# Single-residue variants of a minibinder against a Sphingobacterium monooxygenase

The target is the antibiotic biosynthesis monooxygenase from Sphingobacterium.

Target sequence: MKIITRIWHGITKKEDADAYLNYLFDTGIKDYRSIKGNLSTKVLRRIDHDICHFMAITEWDSVNSIQEFAGETFEKARYYKEDKKYLLEFEEYVTHFETYVID

Starting binder sequence: NEEEERRYREFRVEVRDEDGEVLMFIFFRIPSAEVRRNPDLVREMALRDVVDYGIEIVAGLERITLEIEDVETGETRELEVLVEALKEAKRRRR

Structure prediction before any mutation:
Amino acid sequence: MKIITRIWHGITKKEDADAYLNYLFDTGIKDYRSIKGNLSTKVLRRIDHDICHFMAITEWDSVNSIQEFAGETFEKARYYKEDKKYLLEFEEYVTHFETYVID
Amino acid sequence: NEEEERRYREFRVEVRDEDGEVLMFIFFRIPSAEVRRNPDLVREMALRDVVDYGIEIVAGLERITLEIEDVETGETRELEVLVEALKEAKRRRR
Repeated sequence: MKIITRIWHGITKKEDADAYLNYLFDTGIKDYRSIKGNLSTKVLRRIDHDICHFMAITEWDSVNSIQEFAGETFEKARYYKEDKKYLLEFEEYVTHFETYVID
Repeated sequence: NEEEERRYREFRVEVRDEDGEVLMFIFFRIPSAEVRRNPDLVREMALRDVVDYGIEIVAGLERITLEIEDVETGETRELEVLVEALKEAKRRRR
């Protein structure tokens, strides 16, 4: 099975880190998990001085499954209504990789 | 029987520092047969993800805690992991 990895990065203010993580659970993470072709979802968080870096690293069984989440032009990042309240920067496109499992 | 082979189980993993701050959340969707074959599979996959994606985040810490929840049953397990063990694992994979 060929796995596709989709990586998104975002930045918030440090004081918004917990609120934004909770928002991600209600929006992006919830939607990832609703799609059977999503094989894993990783959200990483790193506070660096006044900002918090977020990464969402997801693995998918097909492009079609990603399109269920992101639409036909799946390379574009998908944002939710209140992301503007938290995010300091907006990636227009997210990166995708063919994934090979190597022991 | 084939349907059982294709069933998936879901797991949620939280990785926390010594102060309880969440560093990573991981959700896995794993074929049921693979989980049955290796009861330690989720722990192994979670530790691999920390090494592969989170090592720089944890590098300054002595210990981390992983809480693993079986989403269907709500059952949880915790383990403490020495960061030095993770760094050693990363060196061995290079």

All structures and outcomes here come from computational prediction, and none has been measured.

## 1. Asp49Tyr

Computationally, the binder carrying Asp49Tyr binds far less favorably than the starting design, which remains the running best. Asp49, in the binder's second helix, lies against target Lys42 and forms a salt bridge with it. The mutant cannot be placed reliably on the target. Tyrosine removes the negative charge and adds a bulky ring, and either could be responsible.

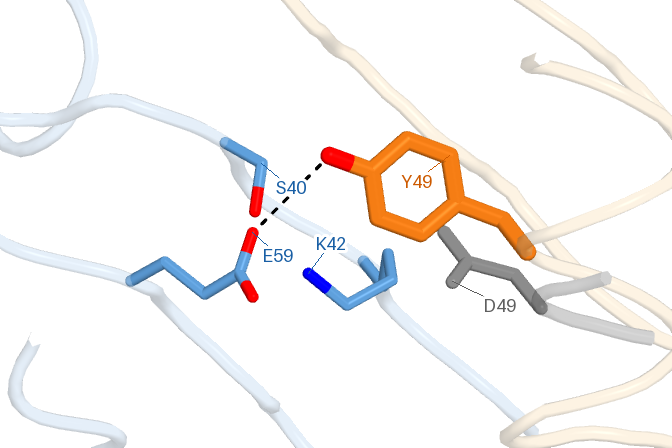
Asp49Tyr with target Ser40, Lys42 and Glu59, showing the old side chain in gray, the new one in orange and target residues in blue. The close-ups each come from a single predicted structure, whose polar contacts are dashed; the text goes by what most predictions agree on, which may be fewer bonds.

## 2. Gly54Pro

If the binder is given Gly54Pro, it is predicted to bind the target much worse. Gly54, also in the second helix, only grazes target Leu44, and no dependable complex emerges with proline. Proline lacks the amide hydrogen needed within a helix, so it may distort the segment that presents binder Tyr53 and Ile57.

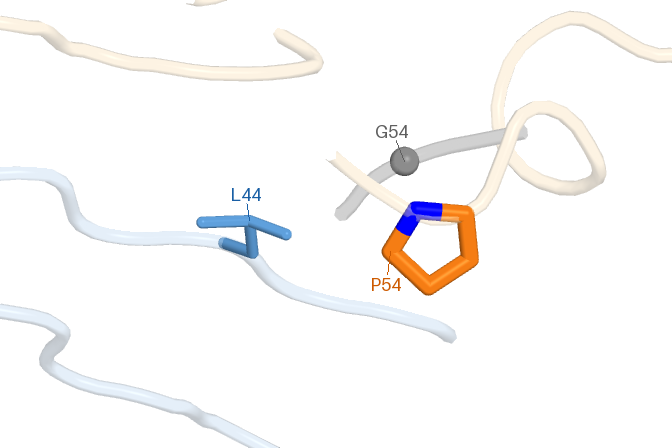
Gly54Pro with target Leu44.

## 3. Tyr53Ile

The Tyr53Ile mutant's predicted affinity for the target decreases. From the second helix, Tyr53 rests against target Lys42 and Ile57. The mutant's binding geometry is uncertain, but a shorter, branched side chain probably cannot cover the surface that the aromatic ring reaches.

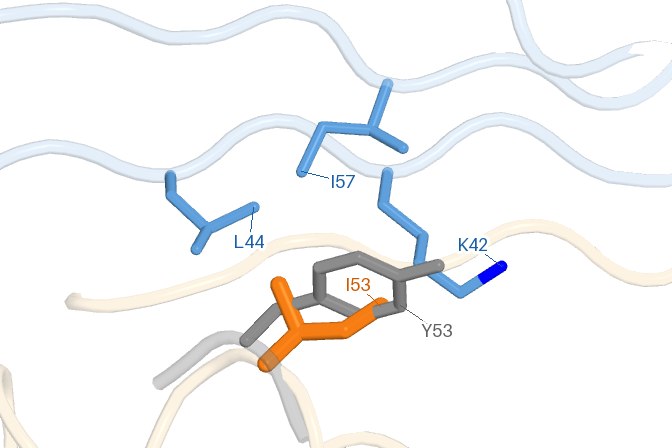
Tyr53Ile with target Lys42, Leu44 and Ile57.

## 4. Val22Leu

In the Val22Leu mutant, modelled recognition of the target improves over the running best. Val22, in the loop before the binder's second strand, makes a backbone hydrogen bond to target Arg45. Leucine keeps this bond and also reaches Leu21 and Phe25 on a target helix, so added hydrophobic burial is a plausible cause.

Other contacts rearrange as well. Binder Phe25 trades target Leu21 for Ile29, and binder Phe27 leaves target Phe25. Target Arg33 loses its salt bridge with binder Glu10 and now lies against the like-charged binder Arg12. Val22Leu is carried forward.

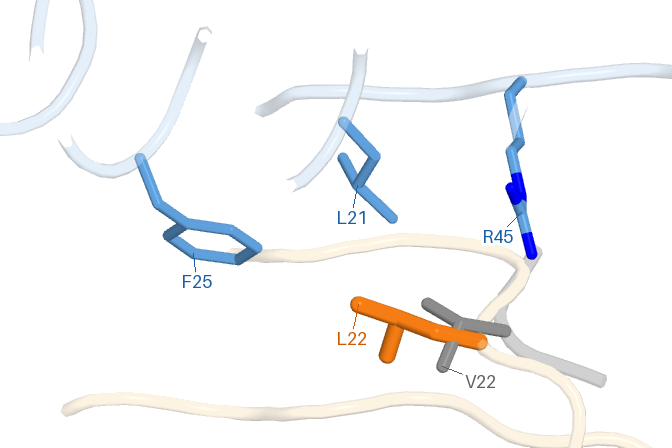
Val22Leu with target Leu21, Phe25 and Arg45.

## 5. Asp49Glu

Computationally, the binder carrying Asp49Glu binds very unfavorably compared with the running best. Aspartate pairs with target Lys42, whereas the glutamate mutant has no well-defined binding mode. Because the charge is conserved, the result suggests that length matters here, with one extra methylene enough to misplace the carboxylate.

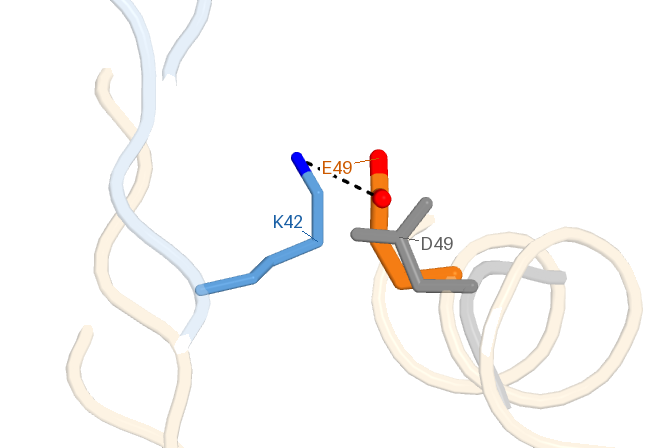
Asp49Glu with target Lys42.

## 6. Ile57Leu

If the binder is given Ile57Leu, it is expected to bind the target about as well as before. In the running best, this second-helix residue touches target Leu44, and leucine touches both Leu44 and Arg46. Binder Met24 gains contact with target Lys42, while binder Arg12 no longer rests on target Arg33 and binder Arg29 loses its hydrogen bond to the target Lys36 backbone. Either aliphatic side chain appears to suit the site, and Ile57 is retained.

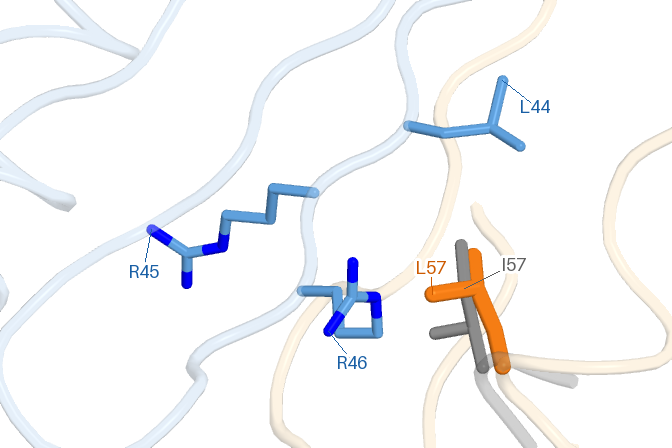
Ile57Leu with target Leu44, Arg45 and Arg46.

## 7. Phe25Tyr

The Phe25Tyr mutant's computed affinity for the target increases. Binder residue 25, in the second strand, pairs through its backbone with target Val43 and sets its ring against target Phe25 and Ile29. Tyrosine preserves these interactions and adds a hydrogen bond to target Arg33, which is no longer close to binder Arg12. Both the new bond and the relief of charge repulsion may contribute. Phe25Tyr joins Val22Leu in the running best.

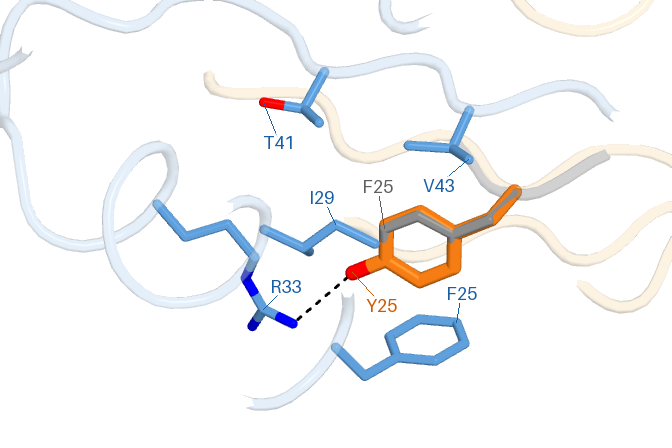
Binder Phe25Tyr with target Phe25, Ile29, Arg33, Thr41 and Val43.

## 8. Tyr25Thr

In the Tyr25Thr mutant, predicted recognition of the target is far poorer than in the running best. Its contacts cannot be assigned with confidence. Threonine has a hydroxyl and generally suits strands, but it is probably too short to cover target Phe25 and Ile29 or to reach Arg33 as tyrosine does.

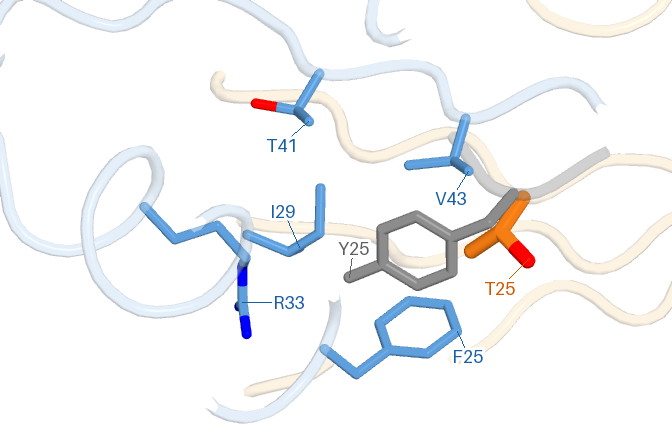
Tyr25Thr with target Phe25, Ile29, Arg33, Thr41 and Val43.

## 9. Tyr25His

Computationally, the binder carrying Tyr25His binds unfavorably compared with the running best. Histidine keeps the backbone pairing with target Val43 and the contact with target Phe25, but loses Ile29 and the hydrogen bond to Arg33. Binder Phe27 picks up target Ile29 and binder Glu10 forms a salt bridge with target Arg33, apparently without making up the difference. A smaller ring that retains some packing may explain why the penalty is milder than with threonine.

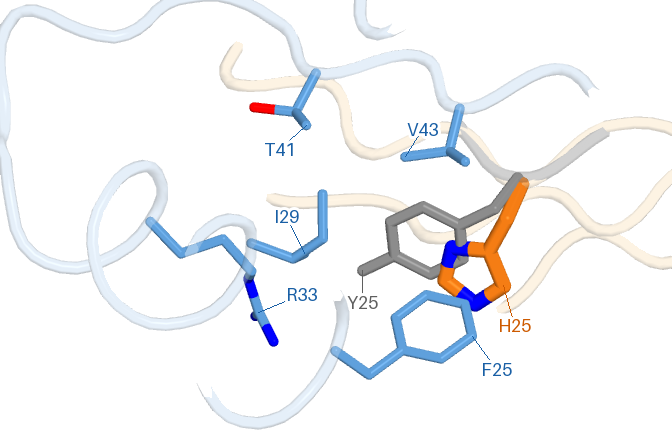
Tyr25His with target Phe25, Ile29, Arg33, Thr41 and Val43.

## 10. Asp49Gly

If the binder is given Asp49Gly, it is predicted to bind the target far worse. No trustworthy arrangement of the two chains is obtained. Glycine removes the side chain that engages target Lys42 and may also loosen the helix. Together with tyrosine and glutamate, it points to a need for both the charge and the dimensions of aspartate.

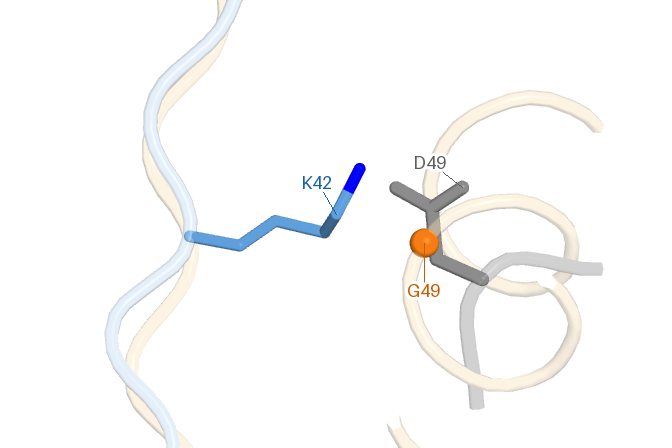
Asp49Gly with target Lys42.

## 11. Arg29Ser

The Arg29Ser mutant's modelled affinity for the target falls sharply. Arg29, in the second strand, hydrogen-bonds to the backbone of target Arg33, Ile35, Lys36 and Asn38. It also lies against target Lys36 and Leu39 and pairs with the Leu39 main chain. The mutant's position on the target is unresolved, but serine presumably cannot replace a long side chain whose guanidinium caps the carbonyls where the target helix turns into a loop.

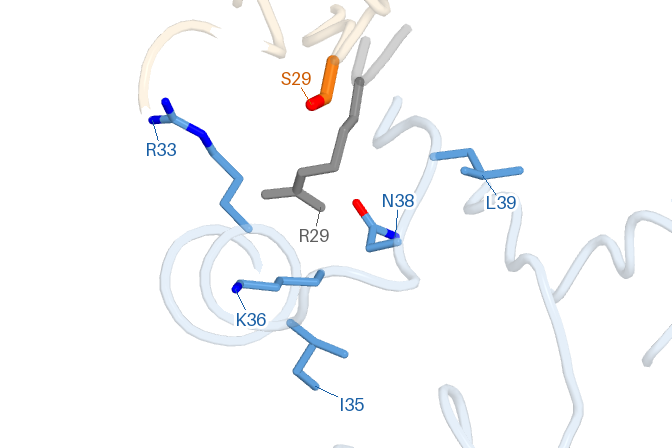
Arg29Ser with target Arg33, Ile35, Lys36, Asn38 and Leu39.

## 12. Arg12Glu

In the Arg12Glu mutant, computed recognition of the target improves over the running best. Arg12, in the binder's first strand, has no consistent target contact at this stage. Glutamate settles against target Arg33 and forms a salt bridge with it. The charge reversal probably helps by giving this basic residue a complementary partner. Arg12Glu is carried forward with Val22Leu and Phe25Tyr.

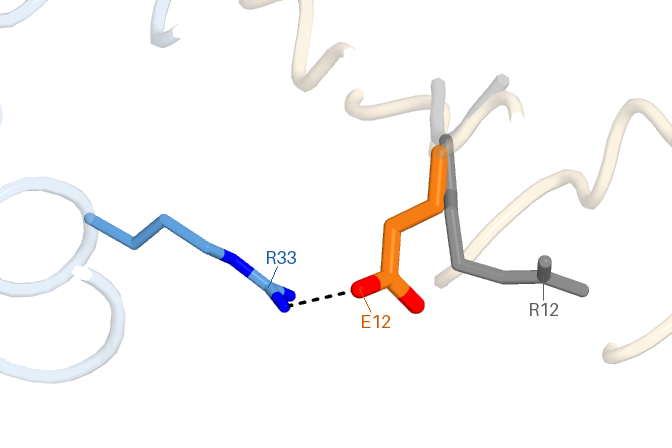
Arg12Glu with target Arg33.

## 13. Leu23Tyr

Computationally, the binder carrying Leu23Tyr binds much less favorably than the running best. Leu23, in the second strand, meets the target only through main-chain hydrogen bonding with Arg45, and the mutant yields no reliable complex. The contacts do not explain the loss, although a larger ring might disturb the binder's own packing.

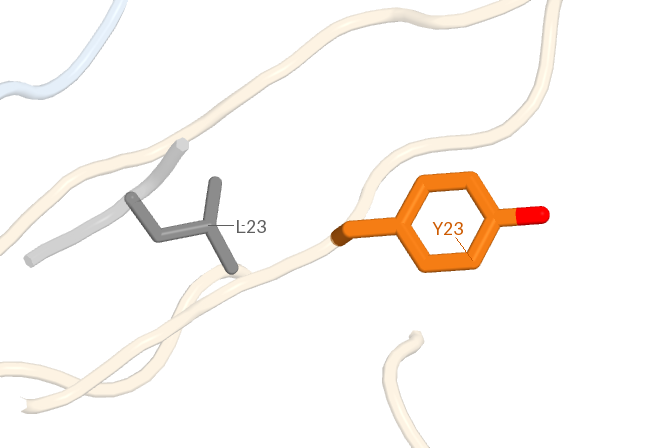
Leu23Tyr laid onto the pose of the running best, with no target residue near enough to be drawn.

## 14. Met24Tyr

If the binder is given Met24Tyr, it is expected to bind the target far worse. Met24, in the second strand, rests on target Leu44. Tyrosine keeps that contact and adds one with target Lys42, so lost contacts cannot account for the result. A rigid ring may fit this space less well than flexible methionine.

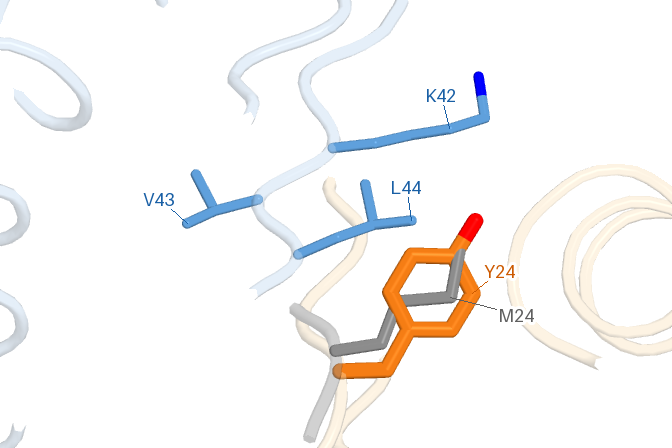
Met24Tyr with target Lys42, Val43 and Leu44.

## 15. Met24His

The Met24His mutant's predicted affinity for the target decreases greatly. Histidine still touches target Leu44, but the neighboring binder Leu23 loses its backbone pairing with target Arg45. The polar ring is probably a poor partner for leucine and may unsettle this end of the strand.

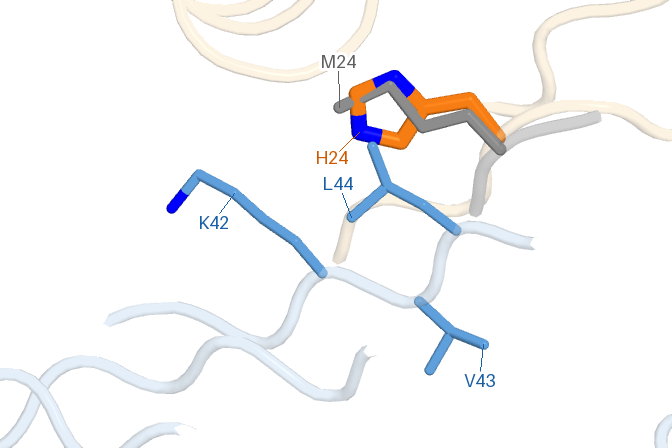
Met24His with target Lys42, Val43 and Leu44.

## 16. Phe27Asp

In the Phe27Asp mutant, modelled recognition of the target is much poorer than in the running best. Phe27, in the second strand, covers target Arg33 and Thr41. Aspartate keeps the Arg33 contact and the backbone pairing with Thr41, and gains a salt bridge with Arg33, but no longer packs against Thr41.

Target Arg33 meanwhile loses its packing with binder Glu12 and its hydrogen bond with Tyr25, while gaining a salt bridge with Glu10 and contact with Arg29. Binder Arg29 also releases the target Lys36 backbone. The new charge pairs seem a poor exchange for aromatic burial and the surrounding hydrogen bonds.

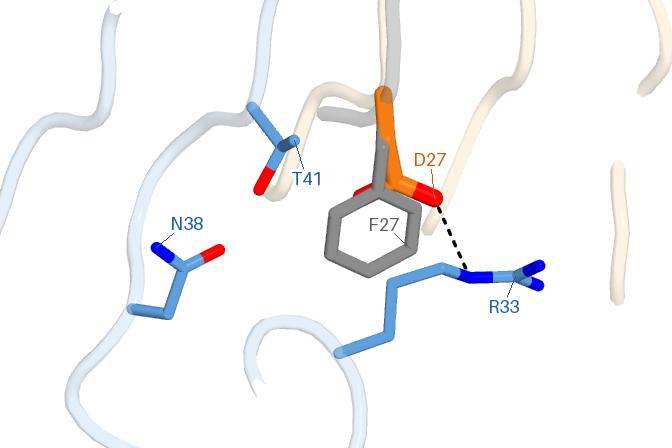
Phe27Asp with target Arg33, Asn38 and Thr41.

## 17. Met24Glu

Computationally, the binder carrying Met24Glu binds far less favorably than the running best. As with histidine, contact with target Leu44 persists while the backbone pairing of binder Leu23 with target Arg45 disappears. The cost of desolvating a carboxylate beside leucine is a likely cause.

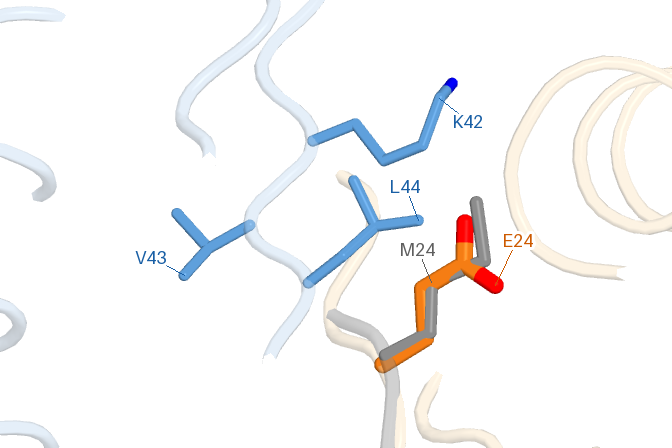
Met24Glu with target Lys42, Val43 and Leu44.

## 18. Ile26Asn

If the binder is given Ile26Asn, it is predicted to bind the target much worse. Ile26, in the second strand, lies against target Lys42, whereas asparagine only brushes Thr41 and Lys42. Isoleucine probably suits the aliphatic stem of the lysine better, and it also favors strand conformation more than asparagine does.

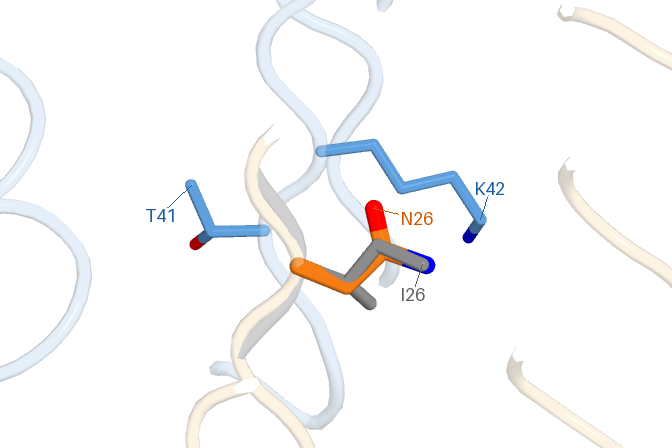
Ile26Asn with target Thr41 and Lys42.

## The final design and what the predictions favor

The best design overall is Arg12Glu+Val22Leu+Phe25Tyr. It has a confidently modelled interface and is predicted to bind far better than the start.

Final binder sequence: NEEEERRYREFEVEVRDEDGELLMYIFFRIPSAEVRRNPDLVREMALRDVVDYGIEIVAGLERITLEIEDVETGETRELEVLVEALKEAKRRRR

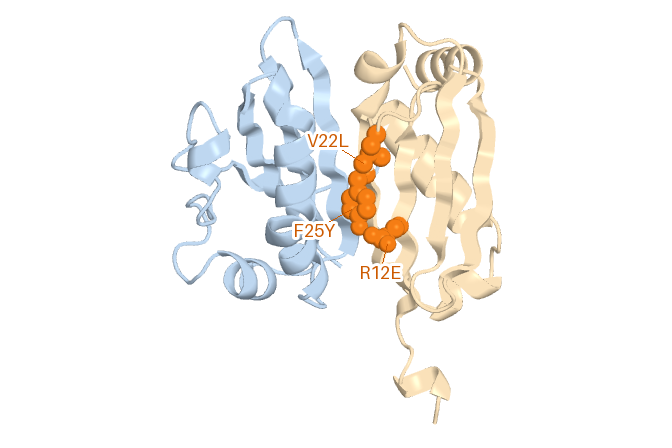
The final complex, with the target in pale blue, the binder in pale orange and side chains that differ from the start as orange spheres.

The predictions favor a binder strand whose residues 23, 25, 27 and 29 pair with the backbone of target Arg45, Val43, Thr41 and Leu39. Toward the target's helical surface, they favor leucine at binder position 22, tyrosine at 25 for both packing and hydrogen bonding, phenylalanine at 27, and arginine at 29 to engage the adjoining loop. Glutamate at 12 complements target Arg33.

Around target Lys42 and Leu44, the preferred binder residues are nonpolar Met24 and Ile26, short acidic Asp49 and aromatic Tyr53, with either isoleucine or leucine at 57.

The predictions disfavor proline at binder position 54, tyrosine at 23 or 24, smaller side chains at 25, 29 or 53, and polar or charged replacements at 24, 26 or 27, even where a salt bridge results. At 49 they disfavor every replacement tried, including glutamate.